Antibody variants against DndE from Exiguobacterium

Our target was DndE, a DNA sulfur modification protein from Exiguobacterium. The site was mostly helical, bringing together stretches from near the two ends of the chain, and it offered a mixture of acidic, polar and hydrophobic side chains.

The target sequence: MNYRLKLTEQTHLYFKEIANSTHITPNILARFAVGISLKNEKTPSSVKGQPISNFEINRATLTGEHDEMFKMMILQHAKRHIEEERYFPDYFNAHITRGAEELYQMFQFSRSTNQFLRELLALQEG

The starting binder, an antibody Fv: VH: QITLKESGPTLVKPTQTLTLTCTFSGFSLSTSIMSVSWIRQPPGKALEWLALIMYTGKKVNNPSLKSRLTVTKDTSKNQVVLTMTNMDPVDTATYYCARQKGAKGFDYWGQGTLVTVSS VL: DIQMTQSPSSLSTSVGDRVTITCRASQGVLYFVAWYQQKPGKAPKLLIYEASNLASGVASRFSGSGSGTDFTFTISSLQPEDVATYFCQQAKKPPFTFGQGTKLEIK

Structure prediction before any mutation:
Amino acid sequence: MNYRLKLTEQTHLYFKEIANSTHITPNILARFAVGISLKNEKTPSSVKGQPISNFEINRATLTGEHDEMFKMMILQHAKRHIEEERYFPDYFNAHITRGAEELYQMFQFSRSTNQFLRELLALQEG
Amino acid sequence: QITLKESGPTLVKPTQTLTLTCTFSGFSLSTSIMSVSWIRQPPGKALEWLALIMYTGKKVNNPSLKSRLTVTKDTSKNQVVLTMTNMDPVDTATYYCARQKGAKGFDYWGQGTLVTVSS
Amino acid sequence: DIQMTQSPSSLSTSVGDRVTITCRASQGVLYFVAWYQQKPGKAPKLLIYEASNLASGVASRFSGSGSGTDFTFTISSLQPEDVATYFCQQAKKPPFTFGQGTKLEIK
């Protein structure tokens, strides 16, 4: 069964602008966004009620070879049992959405594309 | 309740250095995805954005003011400090600090402090 | 730098009237425009963010629209308490820049 996730309209617009500048694909930007969101110990807000875009990513493309790692990290962050149906796409999308806002701030406030890319590399190391 | 308040001198002589402190409550620059900006408004004129500092400590200055601006934060005291060197009468304005969430504009402002630069 | 040009510079109209203020960016800002209300001696108050989203606690008679370079702010039915100066602001990239303002008065 192929599970799919639709970005919020706002997240899709953020990723499109970053992708146009950096050539980083939306699925990779989503992975960075989740990583950023996990640094905030609070549970991210649900995306229910937010406008949803037509941009859809299937789970295999979104997580790639790291699906179990993302699941473990998100479930540990939640500090409780989360049913699979709620984990994906709902919890996953909440993390993308929260992290995308900070990712876009990094992009917006960077002096250049190269500075932004250096900041992204720092996120991977840390 | 989110509040911000500017404090510092209200009268400065030309060439002197201005130091303003923004003290805020109801959010933290260590645990929130926020930035605090300094914005000024000369009497009867448009607002001019000066600088920001992000919760990460990243700083961005308005290039039109070059190296005149320094912004720092003390997250334990919920304070952001603006230092502006070589003040001139044209710098007379009300100075505000304001909170921002990315591209969502400035949702909370301090009341502002009028700084007069006069010989 | 992205310049924000606002029109009109002043406006005088009656309670209950529809008010429209426009703002043009010198380069594309997508939808990253905010609108503020400022009363004399007070700090600006955020009304609209990201071109069309109503800020928390703001009356529904205020609205915004636009994308790219052309943006519109509307008060659907003017109230006495809406006497103020209104500003647009591009929030796409630093340096963040503001329109010169529109002074709104009631006859």

We mark the antibody's heavy and light chain residues with H: and L:, and leave target residues without a prefix. Numbering runs sequentially along each chain. Every structure and outcome here came from prediction, and none was measured. Each variant was a single mutation of the running best, initially the starting design, and was compared with it.

Variant 1. We began with L:A91N in CDR-L3, where the alanine's backbone made a hydrogen bond to Q108. The variant ranked lower, and the starting design stayed in place. No reliable pose emerged for the asparagine. A larger, polar side chain may have been hard to accommodate, but there were no contacts to confirm that.

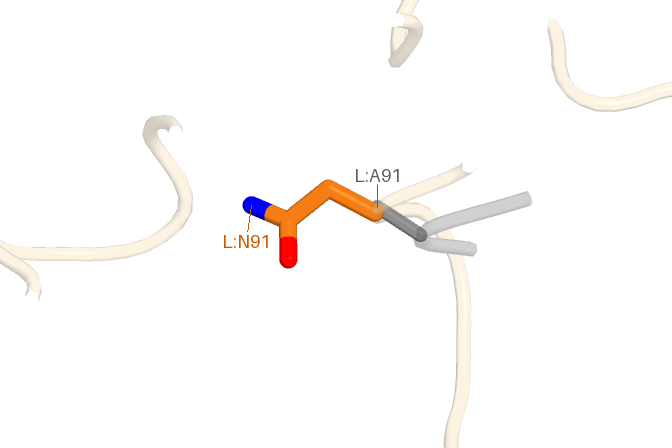
The L:A91N site, with the old side chain gray and the new one orange; target residues, blue in these close-ups, are too distant to appear here. In every panel, a dashed line is a polar contact in that particular model; some don't hold up in repeat predictions, and the text doesn't count them.

Variant 2. H:A103T changed a CDR-H3 alanine that only grazed Y104 and Q108. It ranked far higher and became the running best. The threonine packed against Y104, and new packing appeared elsewhere: H:I33 on Q105, H:V60 on F109 and L:L30 on L13. Meanwhile L:E50 lost its hydrogen bond to Y14. The slightly larger side chain probably filled a gap and helped the neighboring loops settle onto the target.

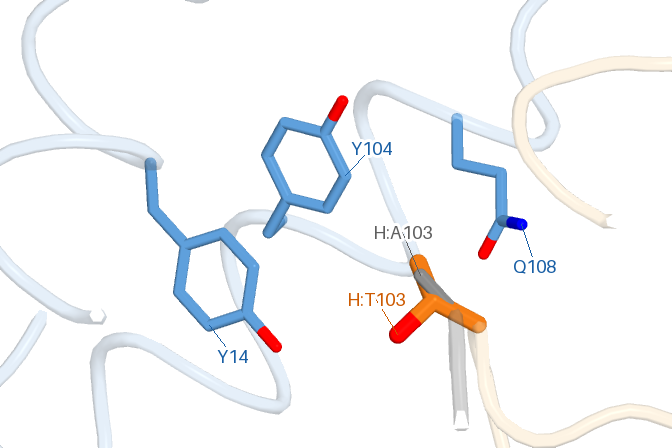
H:A103T with target residues Y14, Y104 and Q108.

Variant 3. In CDR-H1, H:I33S replaced an isoleucine that lay against E101, E102 and Q105. The ranking hardly moved, so the isoleucine stayed. The serine made a backbone hydrogen bond to Q105, while L:F32 lost contact with Y14. Hydrophobic bulk against such polar neighbors may have been worth little, or the new bond may have made up for its loss.

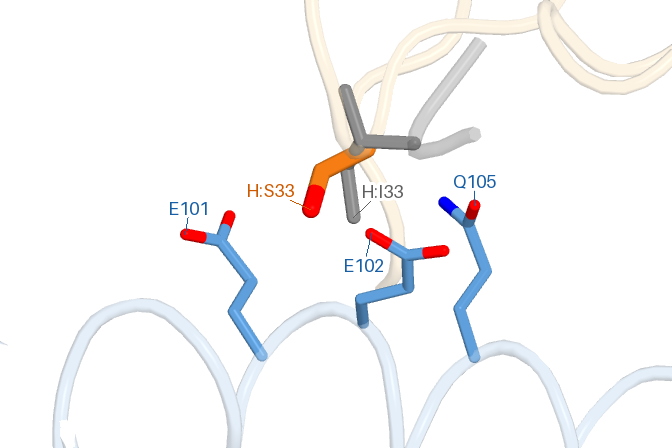
H:I33S beside target residues E101, E102 and Q105.

Variant 4. L:L30I exchanged a CDR-L1 leucine, packed against L13 and E17, for its isomer. This ranked about level with the running best and was not carried forward. Isoleucine reached the same partners, although H:I33 came away from Q105 and L:F32 from Y14. The position seemed to tolerate different branching when size and hydrophobic character were preserved.

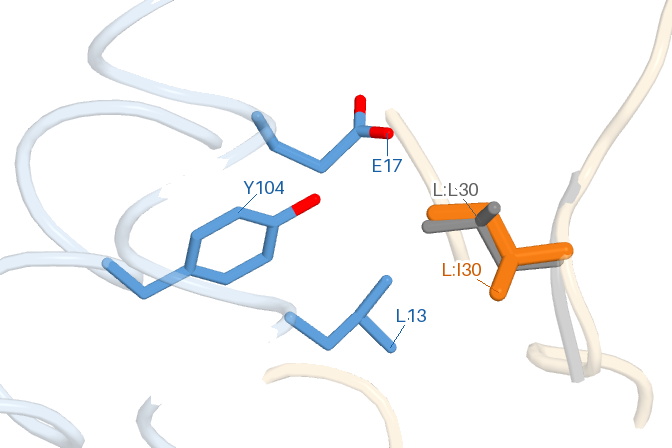
L:L30I with target residues L13, E17 and Y104.

Variant 5. H:K58E reversed a charge in CDR-H2, where the lysine rested on F109 and formed a salt bridge with E119. The result ranked lower and was set aside. Glutamate put a negative charge near E119 and no longer packed on F109, and H:I33 lost contact with Q105. Lysine offers both a hydrocarbon stem for a ring to lean on and a positive tip, and the mutation likely traded both benefits for repulsion.

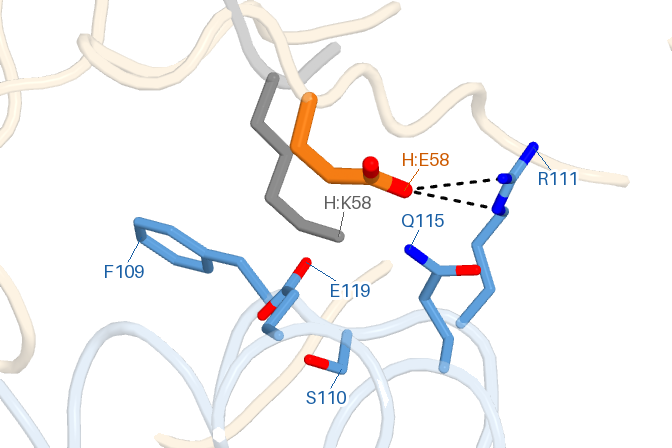
H:K58E among target residues F109, S110, R111, Q115 and E119.

Variant 6. In the same loop, H:M54W replaced a methionine that touched Q105 and F109. This variant ranked higher, and the tryptophan joined H:T103 in the running best. Its ring spread across E102, Q105, M106 and F109, with a hydrogen bond to Q105. H:S35 also reached F109, while H:I33 gave up E101 and Q105. The broader contact plausibly helped in this setting, though that did not establish a need for a large residue.

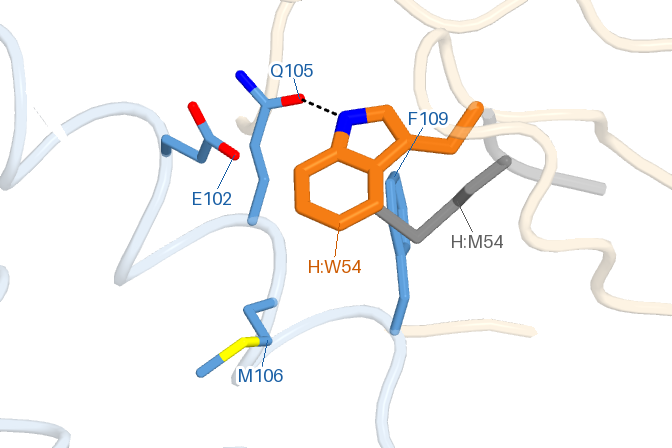
H:M54W with target residues E102, Q105, M106 and F109.

Variant 7. L:P94Y altered the CDR-L3 proline that sat against Q108 and F109. It ranked far lower, and the proline was retained. The prediction gave no dependable placement for the tyrosine. Proline is compact and restricts the backbone, so a bulky replacement may have crowded the target or changed the loop's shape.

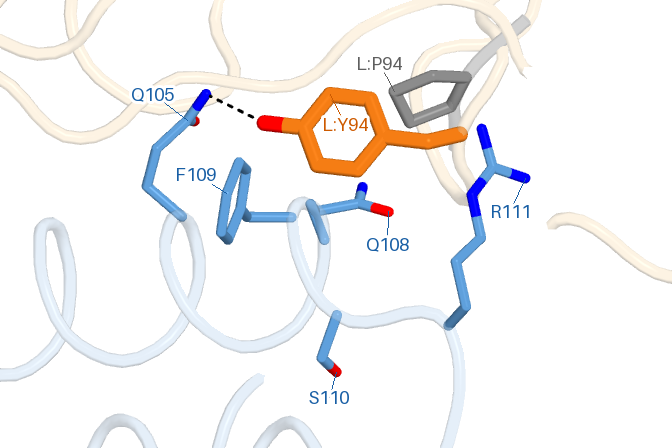
L:P94Y near target residues Q105, Q108, F109, S110 and R111.

Variant 8. Back in CDR-L1, L:F32V replaced a phenylalanine in contact with L13 and Y104. The variant ranked far lower and was dropped. Valine found no stable partner on the target, and both H:S35 and L:F96 lost their packing on F109. Although still hydrophobic, valine was probably too short to span the distance to this patch.

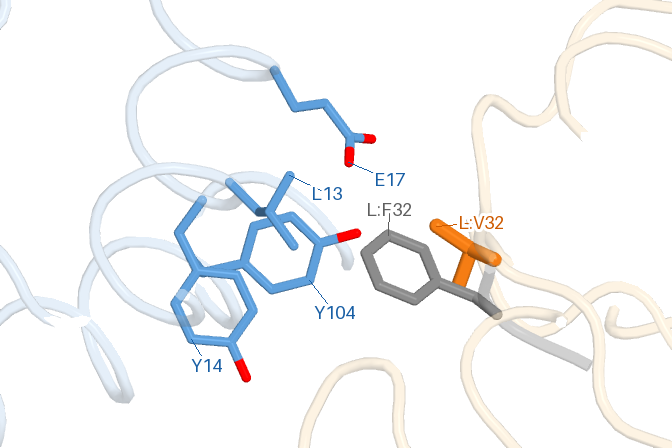
L:F32V with target residues L13, Y14, E17 and Y104.

Variant 9. H:K58E came up again, now alongside H:W54, with the lysine still lying on F109 and paired with E119. This time it ranked far lower, leaving the running best unchanged. The glutamate again sat near E119, and L:F32 shifted from L13 to Y14. Repulsion in place of a salt bridge remained the likely cause, though the contacts did not explain the larger penalty.

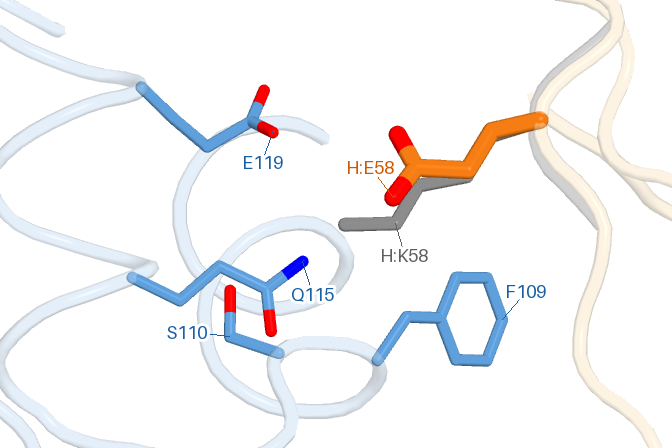
H:K58E beside target residues F109, S110, Q115 and E119.

Variant 10. L:E50L took us to CDR-L2, where the glutamate was hydrogen bonded to Q10. The ranking was essentially unchanged, and the glutamate stayed. Leucine only brushed Q10. Elsewhere, hydrogen bonds appeared from H:S32 to E102, from H:K58 to the backbone of F109, and from the backbone of H:G102 to Q105, while some packing on F109 and L13 disappeared. Either these changes balanced out, or the bond to Q10 mattered little.

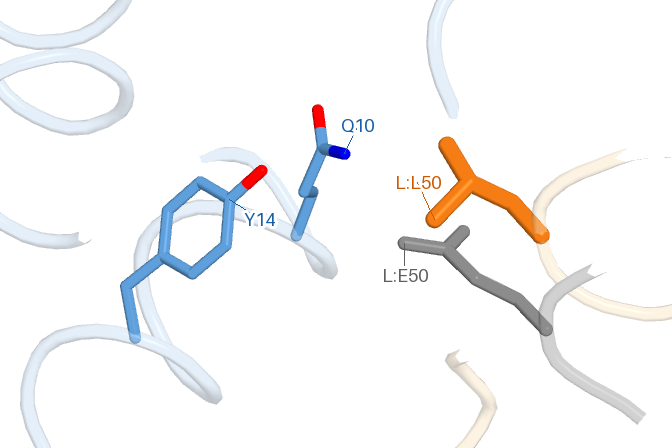
L:E50L with target residues Q10 and Y14.

Variant 11. L:L30K put a positive charge in place of the leucine that touched L13 and E17. It ranked far lower, so the leucine remained. We might have expected a salt bridge to E17, but no trustworthy pose was obtained. Since isoleucine had been tolerated, the position probably favored a hydrophobic side chain despite its acidic neighbor.

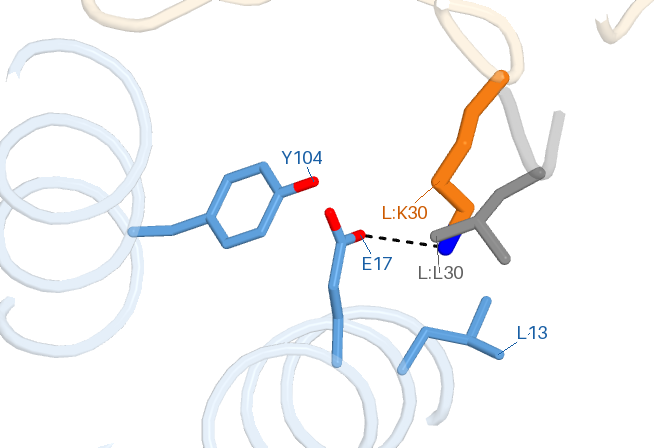
L:L30K near target residues L13, E17 and Y104.

Variant 12. L:F32L changed the phenylalanine that packed on L13 and Y104. The design ranked higher and took over as the running best. Leucine lay against Y14 and Y104. Hydrogen bonds formed from H:S32 to E102, and from the backbones of H:G102 and H:T103 to Q105 and E101 respectively, while H:S35 left F109 and H:T103 left Y104. Longer than valine but less bulky than phenylalanine, leucine may have reached the tyrosines while letting the heavy chain sit more favorably.

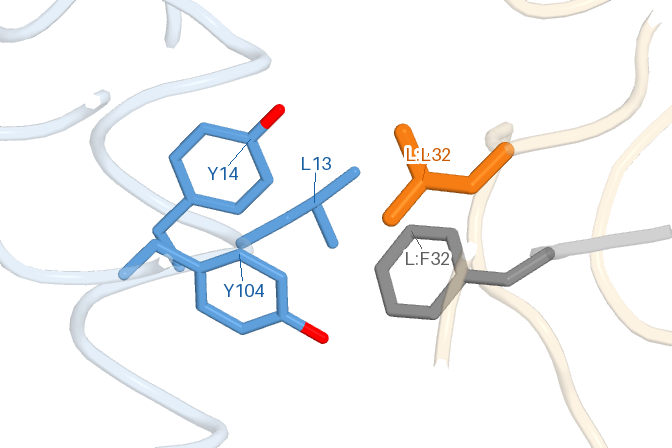
L:F32L with target residues L13, Y14 and Y104.

Variant 13. H:K58E was then made in the design carrying L:L32, where the lysine still engaged F109 and E119. It ranked far lower and was discarded. The glutamate found a hydrogen bond to Q115 but remained close to E119. H:S32 and H:W54 lost their contacts with E102, and H:W54 also lost its hydrogen bond to Q105. The bond to Q115 apparently could not offset the charge mismatch and these losses.

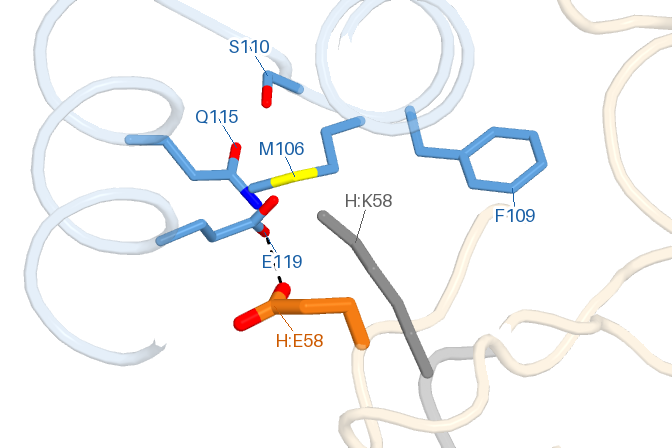
H:K58E among target residues M106, F109, S110, Q115 and E119.

Variant 14. H:Y55N replaced a CDR-H2 tyrosine that both packed against E102 and hydrogen bonded to it. The mutation left the design ranked far lower, and the tyrosine was kept. Asparagine made no lasting target contact. H:S32 and H:W54 also let go of E102, and H:W54 lost its bond to Q105, although H:T103 regained Y104. Asparagine can form hydrogen bonds too, but it probably lacked the reach and flat surface that supported this cluster.

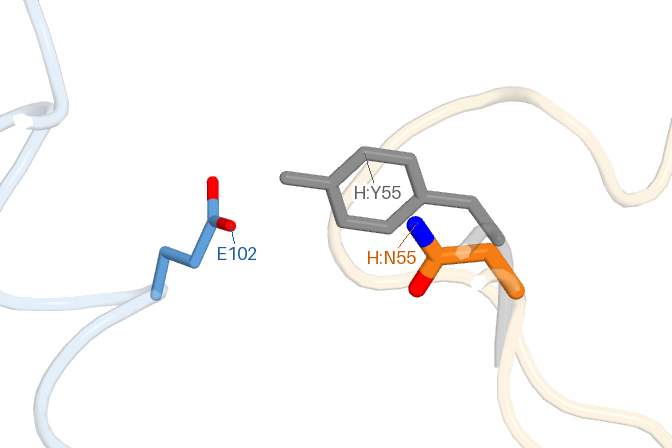
H:Y55N with target residue E102.

Variant 15. L:L32A trimmed the leucine lying against Y14 and Y104 to a methyl group. This ranked far lower than the running best, which kept its leucine. Alanine had no consistent contact with the target, and the other contacts held. That pointed to the lost packing itself, in agreement with the valine result.

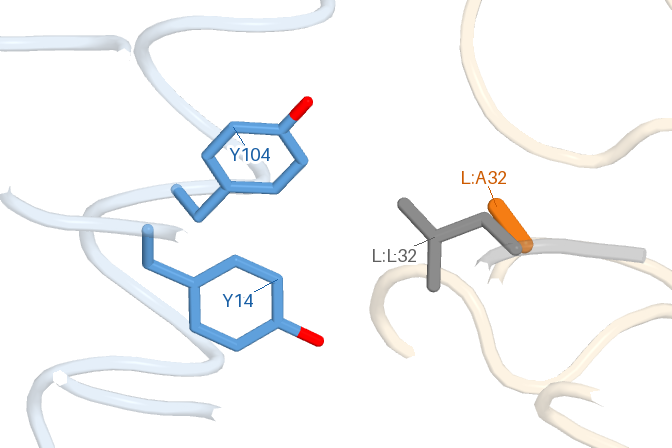
L:L32A beside target residues Y14 and Y104.

Variant 16. H:W54A removed the ring that covered E102, Q105, M106 and F109 and hydrogen bonded to Q105. The variant ranked about the same, so the tryptophan stayed. Alanine touched only F109. H:I33 gained a backbone hydrogen bond to Q105 and H:T103 packed on Y104, while CDR-H3 lost hydrogen bonds to Q105 and E101. Rearrangement may have compensated for the missing ring, but the contacts did not fully explain why tryptophan outranked methionine yet only matched alanine in this later setting.

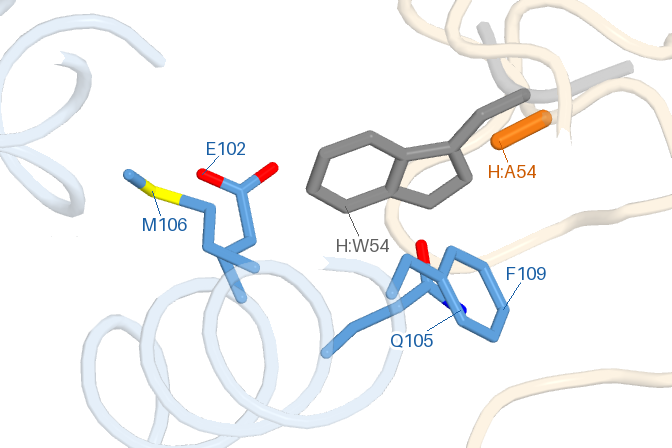
H:W54A with target residues E102, Q105, M106 and F109.

Variant 17. L:L32D substituted an acid for the leucine packed on Y14 and Y104. It ranked far lower and was not adopted. The aspartate could not be placed with any certainty. It probably shared the short reach of valine and alanine, with the added cost of stripping water from a charge beside aromatic rings.

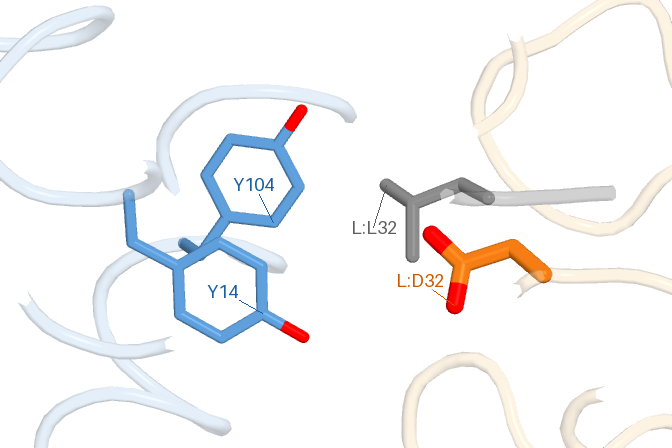
L:L32D near target residues Y14 and Y104.

The best design overall was variant 12, which carried H:A103T, H:M54W and L:F32L. It ranked far higher than the start, and its interface was predicted with confidence.

Its sequence: VH: QITLKESGPTLVKPTQTLTLTCTFSGFSLSTSIMSVSWIRQPPGKALEWLALIWYTGKKVNNPSLKSRLTVTKDTSKNQVVLTMTNMDPVDTATYYCARQKGTKGFDYWGQGTLVTVSS VL: DIQMTQSPSSLSTSVGDRVTITCRASQGVLYLVAWYQQKPGKAPKLLIYEASNLASGVASRFSGSGSGTDFTFTISSLQPEDVATYFCQQAKKPPFTFGQGTKLEIK

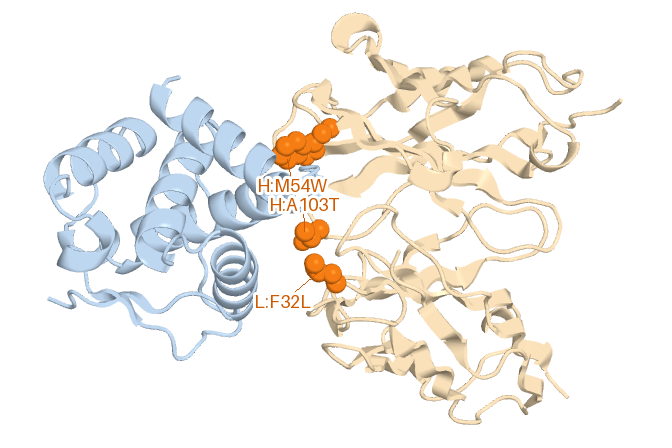
The whole final complex, with the target pale blue, the binder pale orange and the side chains that differ from the start shown as orange spheres.

So what did this target want from a binder? On the heavy chain, the predictions favored lysine at H:58, lying on F109 and pairing with E119, and tyrosine at H:55, long enough to pack and hydrogen bond with E102. They strongly preferred threonine to alanine at H:103, where it hydrogen bonded to Y14 and E101 in the final model. F109 was also surrounded by H:L52, H:W54, H:V60 and L:P94, and H:K104 paired with E101, although H:52, H:60 and H:104 were never varied.

On the light chain, the predictions favored a hydrophobic residue at L:32 with enough reach for Y14 and Y104, leucine ahead of phenylalanine. They accepted leucine or isoleucine at L:30, and preferred the compact L:A91 and L:P94 beside Q108. There was more freedom at H:33 and L:50, and even at H:54, where tryptophan's broad contact overstated how much the ranking depended on it.

The changes to avoid, as far as these predictions went, were an acid at H:58 facing E119, a short or acidic residue at L:32, lysine at L:30, asparagine at H:55 or L:91, and tyrosine at L:94.